# Designing a minibinder for ventricular zone expressed PH domain containing 1

The target is ventricular zone expressed PH domain containing 1, from jawed vertebrates.

Target sequence, possibly a single domain: MHHLFGLVLAQKDLSRAGDLFSLEDAEIEGSLSEALEQIRIISSSADYQTNDNDQAVVEICITRITTAIRETATIEKHGKALVALWESCLEHNLKPSGKDEDTPHAKIASDIMSCILQNYNRPPIMALAVPVAVKFLQRGNKELCRNMSSYLSLAAIAKADLLADHTDTIVKSVLQGMKALRFWI

Starting binder: GVRRKGNILEARRGKYTFNIDSKNGVIFAFENYRMLVALMVSLEGNIELFMIIRRVSKEQLEEIKRLAREIIDEYFGYDEFVEKLRRHFQ

Here is the predicted structure of the unmutated complex.
Amino acid sequence: MHHLFGLVLAQKDLSRAGDLFSLEDAEIEGSLSEALEQIRIISSSADYQTNDNDQAVVEICITRITTAIRETATIEKHGKALVALWESCLEHNLKPSGKDEDTPHAKIASDIMSCILQNYNRPPIMALAVPVAVKFLQRGNKELCRNMSSYLSLAAIAKADLLADHTDTIVKSVLQGMKALRFWI
Amino acid sequence: GVRRKGNILEARRGKYTFNIDSKNGVIFAFENYRMLVALMVSLEGNIELFMIIRRVSKEQLEEIKRLAREIIDEYFGYDEFVEKLRRHFQ
Repeated sequence: MHHLFGLVLAQKDLSRAGDLFSLEDAEIEGSLSEALEQIRIISSSADYQTNDNDQAVVEICITRITTAIRETATIEKHGKALVALWESCLEHNLKPSGKDEDTPHAKIASDIMSCILQNYNRPPIMALAVPVAVKFLQRGNKELCRNMSSYLSLAAIAKADLLADHTDTIVKSVLQGMKALRFWI
Repeated sequence: GVRRKGNILEARRGKYTFNIDSKNGVIFAFENYRMLVALMVSLEGNIELFMIIRRVSKEQLEEIKRLAREIIDEYFGYDEFVEKLRRHFQ
């Protein structure tokens, strides 16, 4: 792993996390899957929900990673690690206790989803993401469920002619409903 | 500035960065490298909120929609952009 990225994650060093944005995307691209795995470990720790430092480090690192994936167009190389972190959020509390306050793991899930969403029309990513999106549809909070329904509909619209005979009944039913809404609007 | 990556046009306006998928009529709006919202251009030619990643004020959302419309009009022509969507999705 790139030494600065490794240092920030190993030490949970908030004071240096912003320095990751001074690095070139190509310089860190080879490190992104390993960095996502380290984030999964940090965010799975028992104290993560009350650890403001580690939450801040994780947020900056995810933003750096998703920016690098976008700029290098390498989501297919890192998709397994990205989706594994995303799915791990389901093992934690996603339901807010107050109005408009996301839990720490719901924030991770939303940030990862933004990267998946930008790549909605890539079949290898769709294959990894759709099963997990169905889990979020069933087990997420209301906002995550709405966002998953939107993602599944967008993916089907973009790839309907390529994937029509490969969708399951649940995904197909959601996609047909959202196609009607898009053309109605 | 502006950059093109296939069907994606990337443009900055003030503190916002926009990624516009001209094939599917999808707009991603960012602030500080973080996605705020995804918008969709309807076949009737309206820019509609599609997904909220980070909450924005009503005023910010209207500004984001206006800027997105201006970018589409500048680089594609808005009516032509909508007409291409209609042909693609009919």

Every structure and outcome here is a computed prediction, and nothing has been measured.

## p.Asp21Tyr and p.Leu43Val

Q: Binder Asp21 hydrogen-bonds to target Tyr120, and binder Leu43 rests against target Phe183. What happens with tyrosine and valine in their places?

A: The mutant is expected to reduce affinity sharply. Tyr21 bonds to the backbone of target Gln118 instead, the shorter Val43 makes no lasting contact, and binder Phe30 leaves target Arg70. Any of these losses could matter.

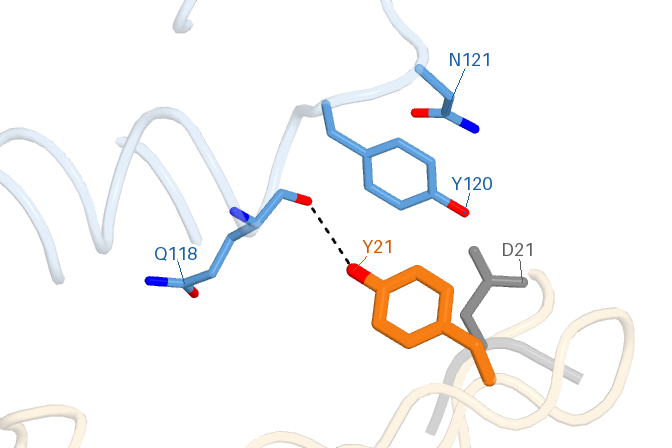
Binder p.Asp21Tyr near target Gln118, Tyr120 and Asn121, with the old side chain gray, the new one orange and target residues blue. The close-ups each come from a single predicted structure, whose polar contacts are dashed; the text goes by what most predictions agree on, which may be fewer bonds.

## p.Asp21Phe, p.Arg34Asn and p.Met40Lys

Q: Binder Asp21 bonds to target Tyr120, Arg34 forms a salt bridge with target Glu59 and a hydrogen bond with Thr63, and Met40 grazes target Leu154. How do phenylalanine, asparagine and lysine fare?

A: They are computed to be highly unfavorable, and the binder cannot be placed reliably. Chemistry suggests why: phenylalanine cannot make aspartate's hydrogen bond, and asparagine lacks arginine's charge and reach.

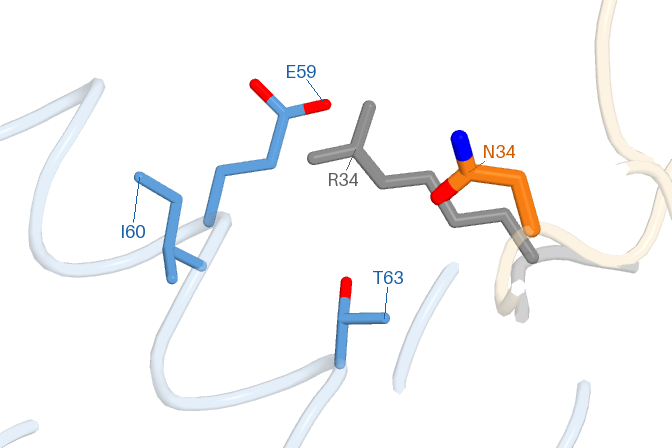
Binder p.Arg34Asn, overlaid on the earlier pose, near target Glu59, Ile60 and Thr63.

## p.Glu44Leu and p.Phe50Arg

Q: Binder Glu44 has no stable target partner, while Phe50 lies against target Ser150 and Leu154. What do leucine and arginine do here?

A: The pair is predicted to destabilize the complex. Leu44 stays unengaged, and Arg50 makes a backbone hydrogen bond to target Ser150 but loses Leu154. A charged side chain is probably poor cover for that leucine.

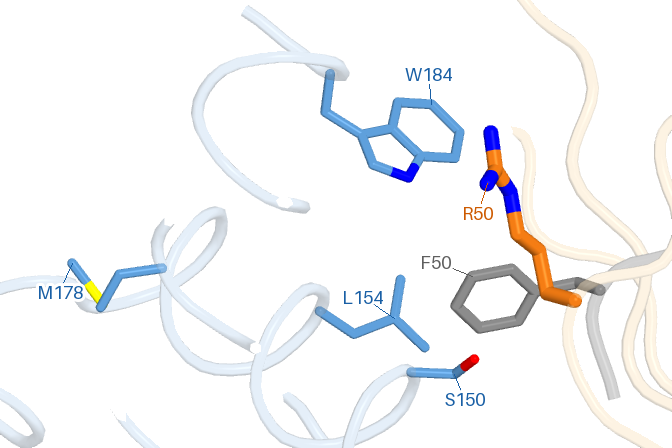
Binder p.Phe50Arg with target Ser150, Leu154, Met178 and Trp184.

## p.Asn24Tyr and p.Arg34Phe

Q: Binder Asn24 touches and hydrogen-bonds to target Tyr120, and Arg34 holds target Glu59 and Thr63. What if both become aromatic?

A: A large drop in affinity is expected. The binder adopts a different pose, with Tyr24 at target Lys179 and Arg182 and Phe34 without a partner. Losing the arginine's salt bridge may help unseat it.

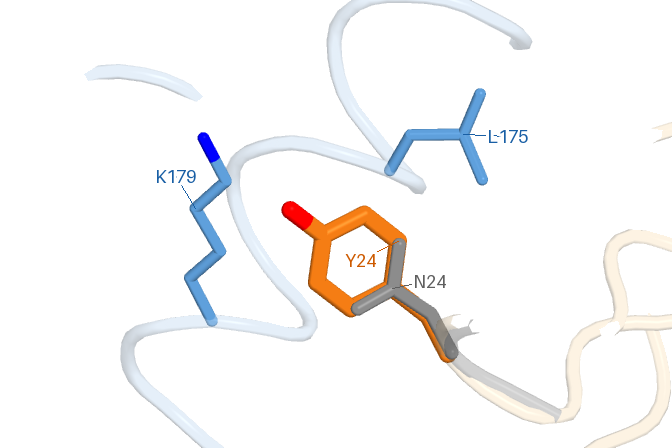
Binder p.Asn24Tyr near target Leu175 and Lys179, with the old binder overlaid on the new pose.

## p.Arg3Pro, p.Glu10Pro and p.Arg54His

Q: Binder Arg3 pairs with target Glu71, Glu10 sits near that same acid, and Arg54 bridges target Glu59 and Asp111. What follows from two prolines and a histidine?

A: This mutant is predicted to destabilize the complex severely. The pose shifts, neither proline engages the target, and His54 manages only a hydrogen bond to target Asp111. Besides the lost salt bridges, proline likely disturbs both strands because it lacks a backbone NH.

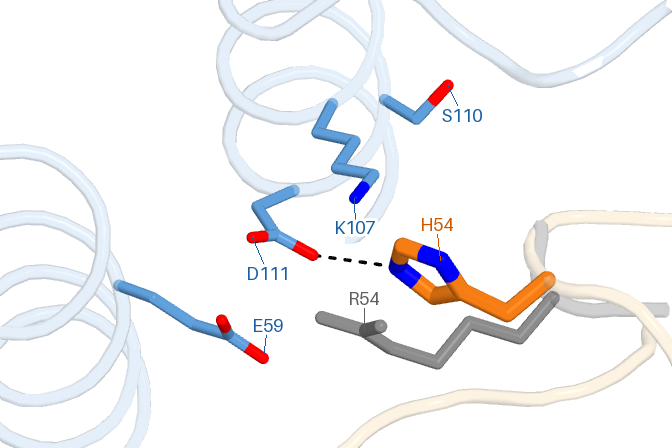
Binder p.Arg54His with target Glu59, Lys107, Ser110 and Asp111.

## p.Asn24Phe and p.Met40Lys

Q: Still in the starting binder, loop residue Asn24 bonds to target Tyr120 and strand residue Met40 brushes target Leu154. How do phenylalanine and lysine compare?

A: They are expected to enhance affinity, and this mutant becomes the working design. Phe24 nestles against target Tyr120, Ile157, Ala158 and Asp161, while Lys40 only skims Ile157. The ring's cover of a largely nonpolar patch is the likelier explanation, though the changes are not separated.

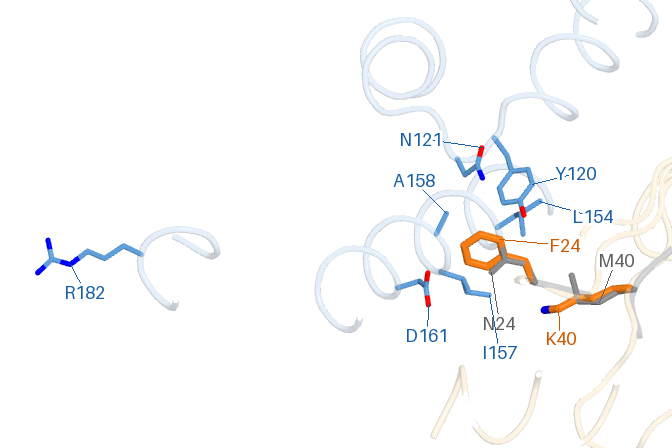
Binder p.Asn24Phe and p.Met40Lys with target Tyr120, Asn121, Leu154, Ile157, Ala158, Asp161 and Arg182.

## p.Met35Glu and p.Arg54Ile

Q: Binder Met35 lies against target Ser114 and Gln118, and Arg54 pairs with target Glu59 and Asp111. What is the effect of glutamate and isoleucine?

A: The combination is computed to be unfavorable. Glu35 hydrogen-bonds to both of methionine's partners, but Ile54 makes no lasting contact. Binder Arg34 picks up target Asp111, apparently without making up for the missing arginine.

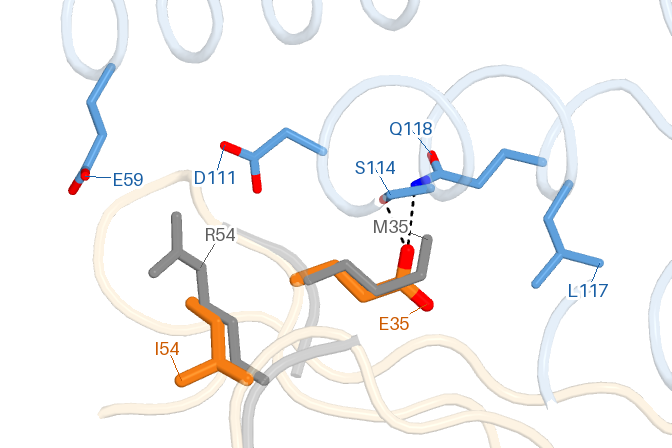
Binder p.Met35Glu and p.Arg54Ile with target Glu59, Asp111, Ser114, Leu117 and Gln118.

## p.Met35Gln and p.Arg54Asp

Q: What if binder Met35, beside target Ser114 and Gln118, becomes glutamine while Arg54, beside target Glu59 and Asp111, becomes aspartate?

A: Affinity is expected to fall. Gln35 bonds to target Ser114 and Gln118, Asp54 finds no partner, and binder Arg55 loses its salt bridges to target Asp102 and Glu143. This acidic region probably favors a positive charge at binder position 54.

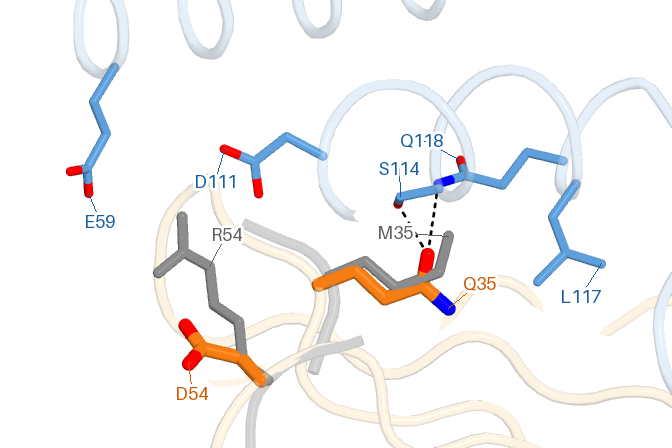
Binder p.Met35Gln and p.Arg54Asp with target Glu59, Asp111, Ser114, Leu117 and Gln118.

## p.Met51Tyr and p.Ile52His

Q: Binder Met51 sits among target Met113, Leu117, Asn147, Ser150 and Tyr151, and the backbone of Ile52 bonds to target Asn147. How do tyrosine and histidine perform?

A: Predicted affinity is essentially unchanged, so the working design stays. Tyr51 trades target Ser150 and Tyr151 for Met148, while His52 keeps the backbone bond and adds a hydrogen bond to target Glu143. Gains and losses may cancel.

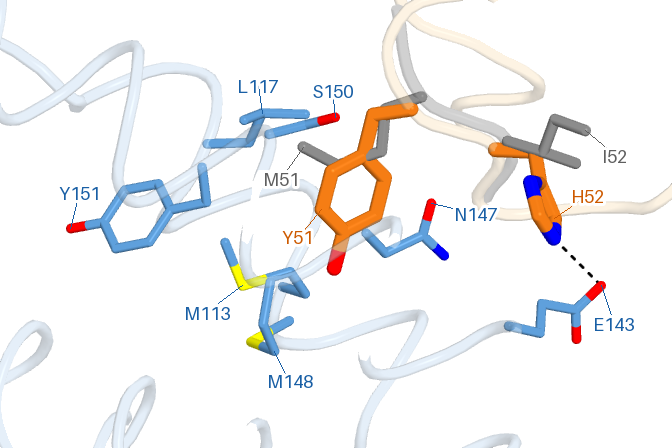
Binder p.Met51Tyr and p.Ile52His with target Met113, Leu117, Glu143, Asn147, Met148, Ser150 and Tyr151.

## p.Phe24Tyr and p.Phe50His

Q: Binder Phe24 covers target Tyr120, Ile157, Ala158 and Asp161, and Phe50 meets target Ser150 and Leu154. What happens with more polar rings?

A: They are predicted to destabilize the complex. Tyr24 keeps its neighbors and adds a hydrogen bond to target Asp161, but His50 loses Leu154. Arginine at this position lost it too, suggesting that nonpolar cover matters there.

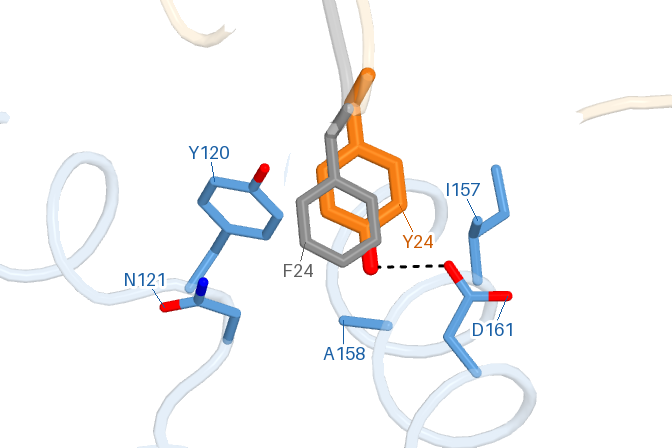
Binder p.Phe24Tyr with target Tyr120, Asn121, Ile157, Ala158 and Asp161.

## p.Arg34His and p.Arg55Gln

Q: Binder Arg34 engages target Glu59 and Thr63, while Arg55 reaches target Asp100, Asp102 and Glu143. What do histidine and glutamine bring?

A: The mutant is expected to reduce affinity. His34 retains target Thr63 but not Glu59, and Gln55 has no stable partner. Hydrogen-bonding ability seems an inadequate substitute for positive charge beside these acids.

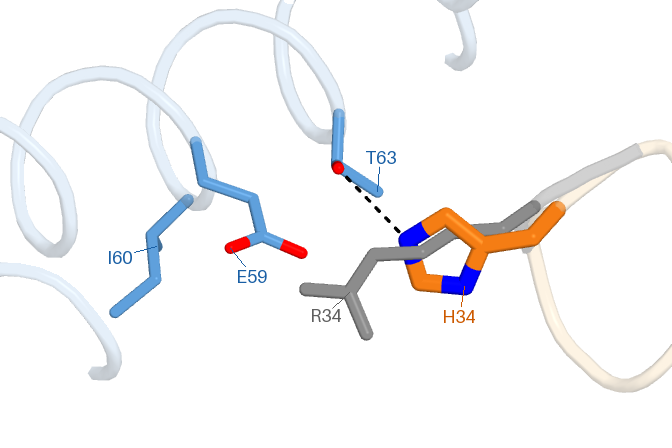
Binder p.Arg34His with target Glu59, Ile60 and Thr63.

## p.Arg3Lys and p.Phe30Gln

Q: Binder Arg3 pairs with target Glu71, and Phe30 leans on target Arg70 and Gln118. How do lysine and glutamine fare?

A: The result is computed to be unfavorable. Lys3 keeps the charge yet loses the salt bridge, and Gln30 hydrogen-bonds to target Arg70 but gives up the ring's packing. Side-chain shape may matter at both sites.

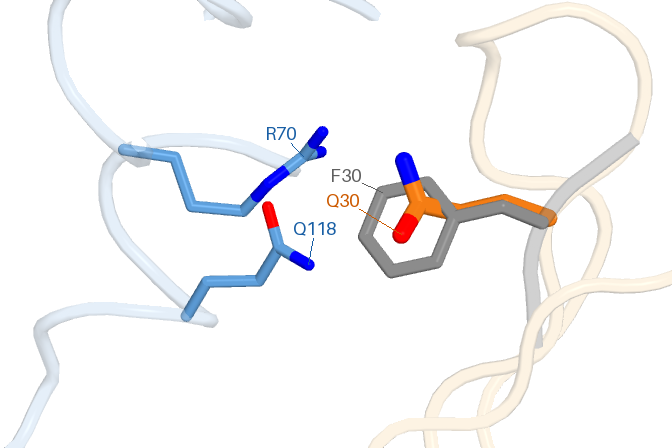
Binder p.Phe30Gln with target Arg70 and Gln118.

## p.Glu10Gly and p.Ala38Leu

Q: Binder Glu10 lies near the like-charged target Glu71, and Ala38 just reaches target Leu117. What comes of glycine and leucine?

A: A steep loss of affinity is expected. Gly10 makes no lasting contact. Leu38 presses against target Leu117, but binder Phe24 slips off target Ala158 and Asp161, and binder Lys23 loses its bridge to Asp161. The extra bulk may wedge the surfaces apart, or glycine may loosen its strand.

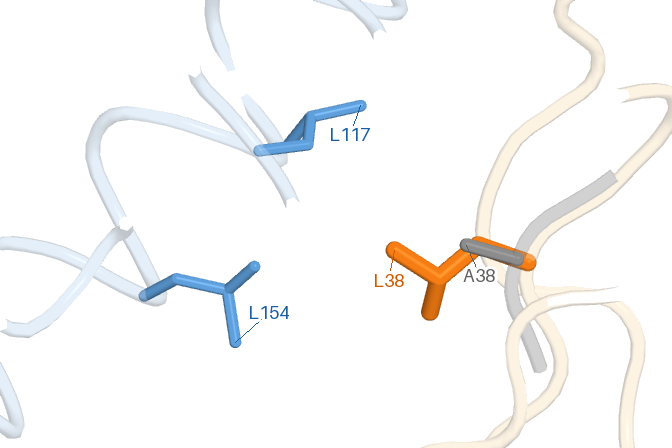
Binder p.Ala38Leu with target Leu117 and Leu154.

## p.Asn19Arg, p.Phe30Tyr and p.Asn32Asp

Q: Binder Asn19 skims target Arg70 and Gln118, Phe30 rests on both, and Asn32 grazes target Thr63. What do arginine, tyrosine and aspartate do together?

A: They are computed to be about neutral and are not kept. Arg19 and Tyr30 each hydrogen-bond to target Gln118, while Asp32 stays marginal. Repulsion between binder Arg19 and target Arg70 may offset the new bonds.

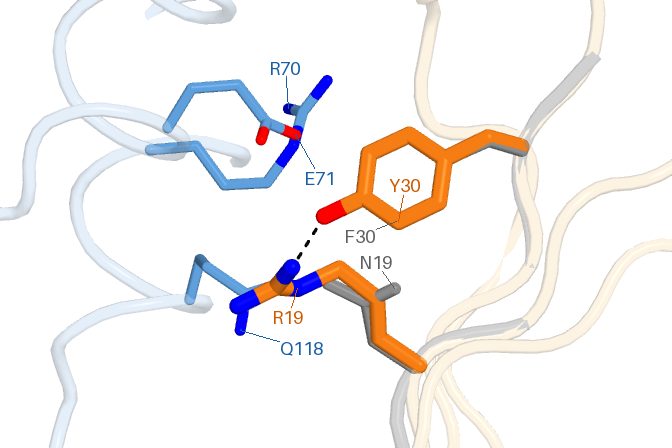
Binder p.Phe30Tyr and p.Asn19Arg with target Arg70, Glu71 and Gln118.

## p.Phe30Tyr and p.Ile71Val

Q: Binder Phe30 contacts target Arg70 and Gln118, whereas Ile71, in a helix, has no stable target contact. What about tyrosine paired with valine?

A: This mutant is predicted to stabilize the complex and becomes the working design. Tyr30 stays against target Arg70 and hydrogen-bonds to Gln118, although binder Met35 leaves Gln118. A ring with an added hydroxyl plausibly suits these polar partners. Val71 remains unengaged, but could contribute indirectly.

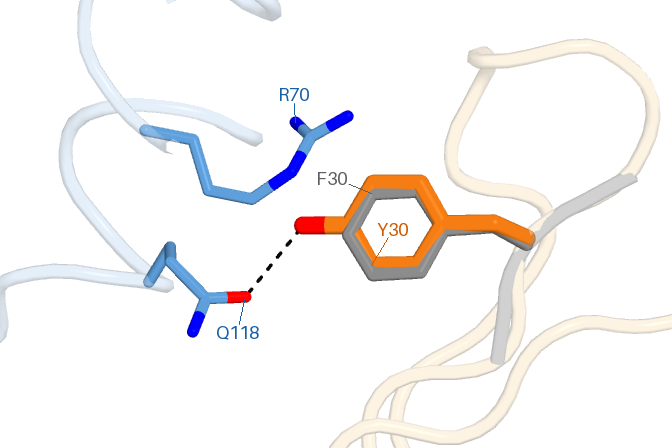
Binder p.Phe30Tyr with target Arg70 and Gln118.

## p.Glu10Leu, p.Lys23Ala and p.Tyr33Leu

Q: Binder Glu10 neighbors target Glu71, Lys23 bridges target Asp161 and Asp165, and Tyr33 lies against target Phe21. What if all three become aliphatic?

A: The set is computed to be strongly unfavorable. Leu33 keeps target Phe21 and adds Thr67 and a backbone bond to Arg70, but Leu10 and Ala23 have no partners, and binder Val26 leaves target Leu154. The lost lysine salt bridges are a plausible cause.

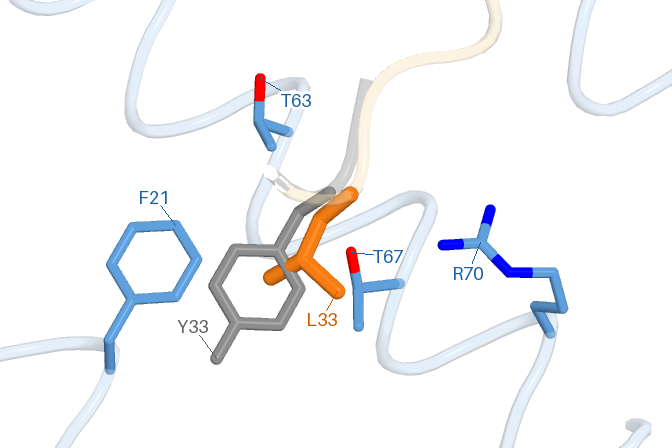
Binder p.Tyr33Leu with target Phe21, Thr63, Thr67 and Arg70.

## p.Asn19Tyr, p.Ile52Glu and p.His88Arg

Q: Binder Asn19 brushes target Arg70 and Gln118, Ile52 makes a backbone bond to target Asn147, and His88 bonds to target Asp161. How do tyrosine, glutamate and arginine compare?

A: They are expected to enhance affinity, and all three enter the working design. Tyr19 lies against target Arg70 and Gln118, and both it and binder Tyr30 now hydrogen-bond to Arg70. That may outweigh the apparent costs: Glu52 keeps its backbone bond but sits near the like-charged target Glu143, and Arg88 loses Asp161.

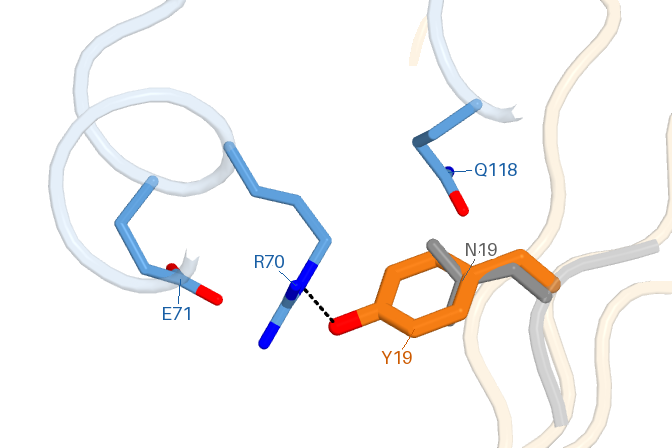
Binder p.Asn19Tyr with target Arg70, Glu71 and Gln118.

## p.Tyr19Lys and p.Arg55Asn

Q: Binder Tyr19 engages target Arg70 and Gln118, and Arg55 now rests against target Asp100. What happens with lysine and asparagine?

A: The mutant is predicted to destabilize the complex greatly. Lys19 touches only target Gln118, binder Tyr30 loses its bond to Arg70, and Asn55 has no lasting contact. Lysine probably cannot support the arrangement around Arg70 as the neutral ring does.

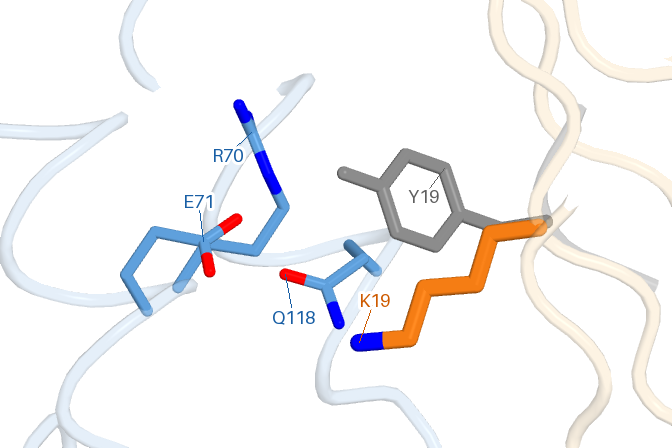
Binder p.Tyr19Lys with target Arg70, Glu71 and Gln118.

## The final design

The best design carries p.Asn19Tyr, p.Asn24Phe, p.Phe30Tyr, p.Met40Lys, p.Ile52Glu, p.Ile71Val and p.His88Arg. Its interface is confidently modelled, and its predicted binding is far better than the starting binder's.

Final sequence: GVRRKGNILEARRGKYTFYIDSKFGVIFAYENYRMLVALKVSLEGNIELFMEIRRVSKEQLEEIKRLAREVIDEYFGYDEFVEKLRRRFQ

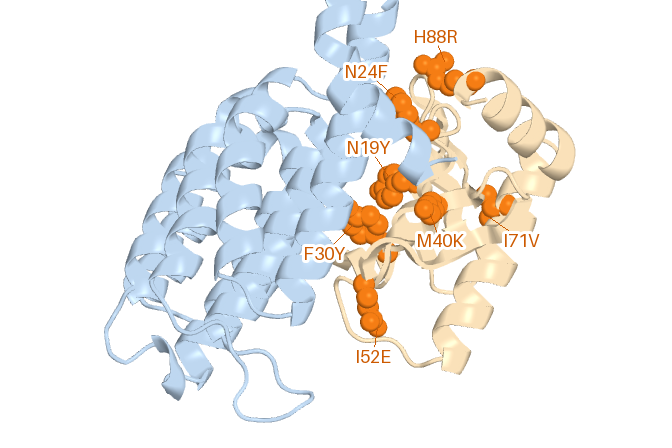
The final complex, with the target pale blue, the binder pale orange and side chains that differ from the start as orange spheres.

## What this target wants

Every mutant combined changes, so single-position preferences are inferences. The predictions favor tyrosines at binder positions 19 and 30, supplying both packing and hydrogen bonds around target Arg70 and Gln118. They favor phenylalanine at 24, against target Tyr120 and Ile157, and at 50, against Leu154. Binder Phe28, Met35 and Met51 cover target Leu117, and position 51 appears to tolerate tyrosine.

Around this core, the predictions favor binder Arg34 and Arg54 for target Glu59 and Asp111, Arg55 by Asp100, Arg3 for Glu71, Lys23 for Asp161, and Asp21 bonding to Tyr120.

They disfavor stripping those charges, placing polar side chains at binder position 50, and probably adding bulk at 38 or proline in the strands. Even binder Glu10 seems best left alone despite its like-charged neighbor, since every mutant replacing it fares much worse, for reasons its contacts do not explain.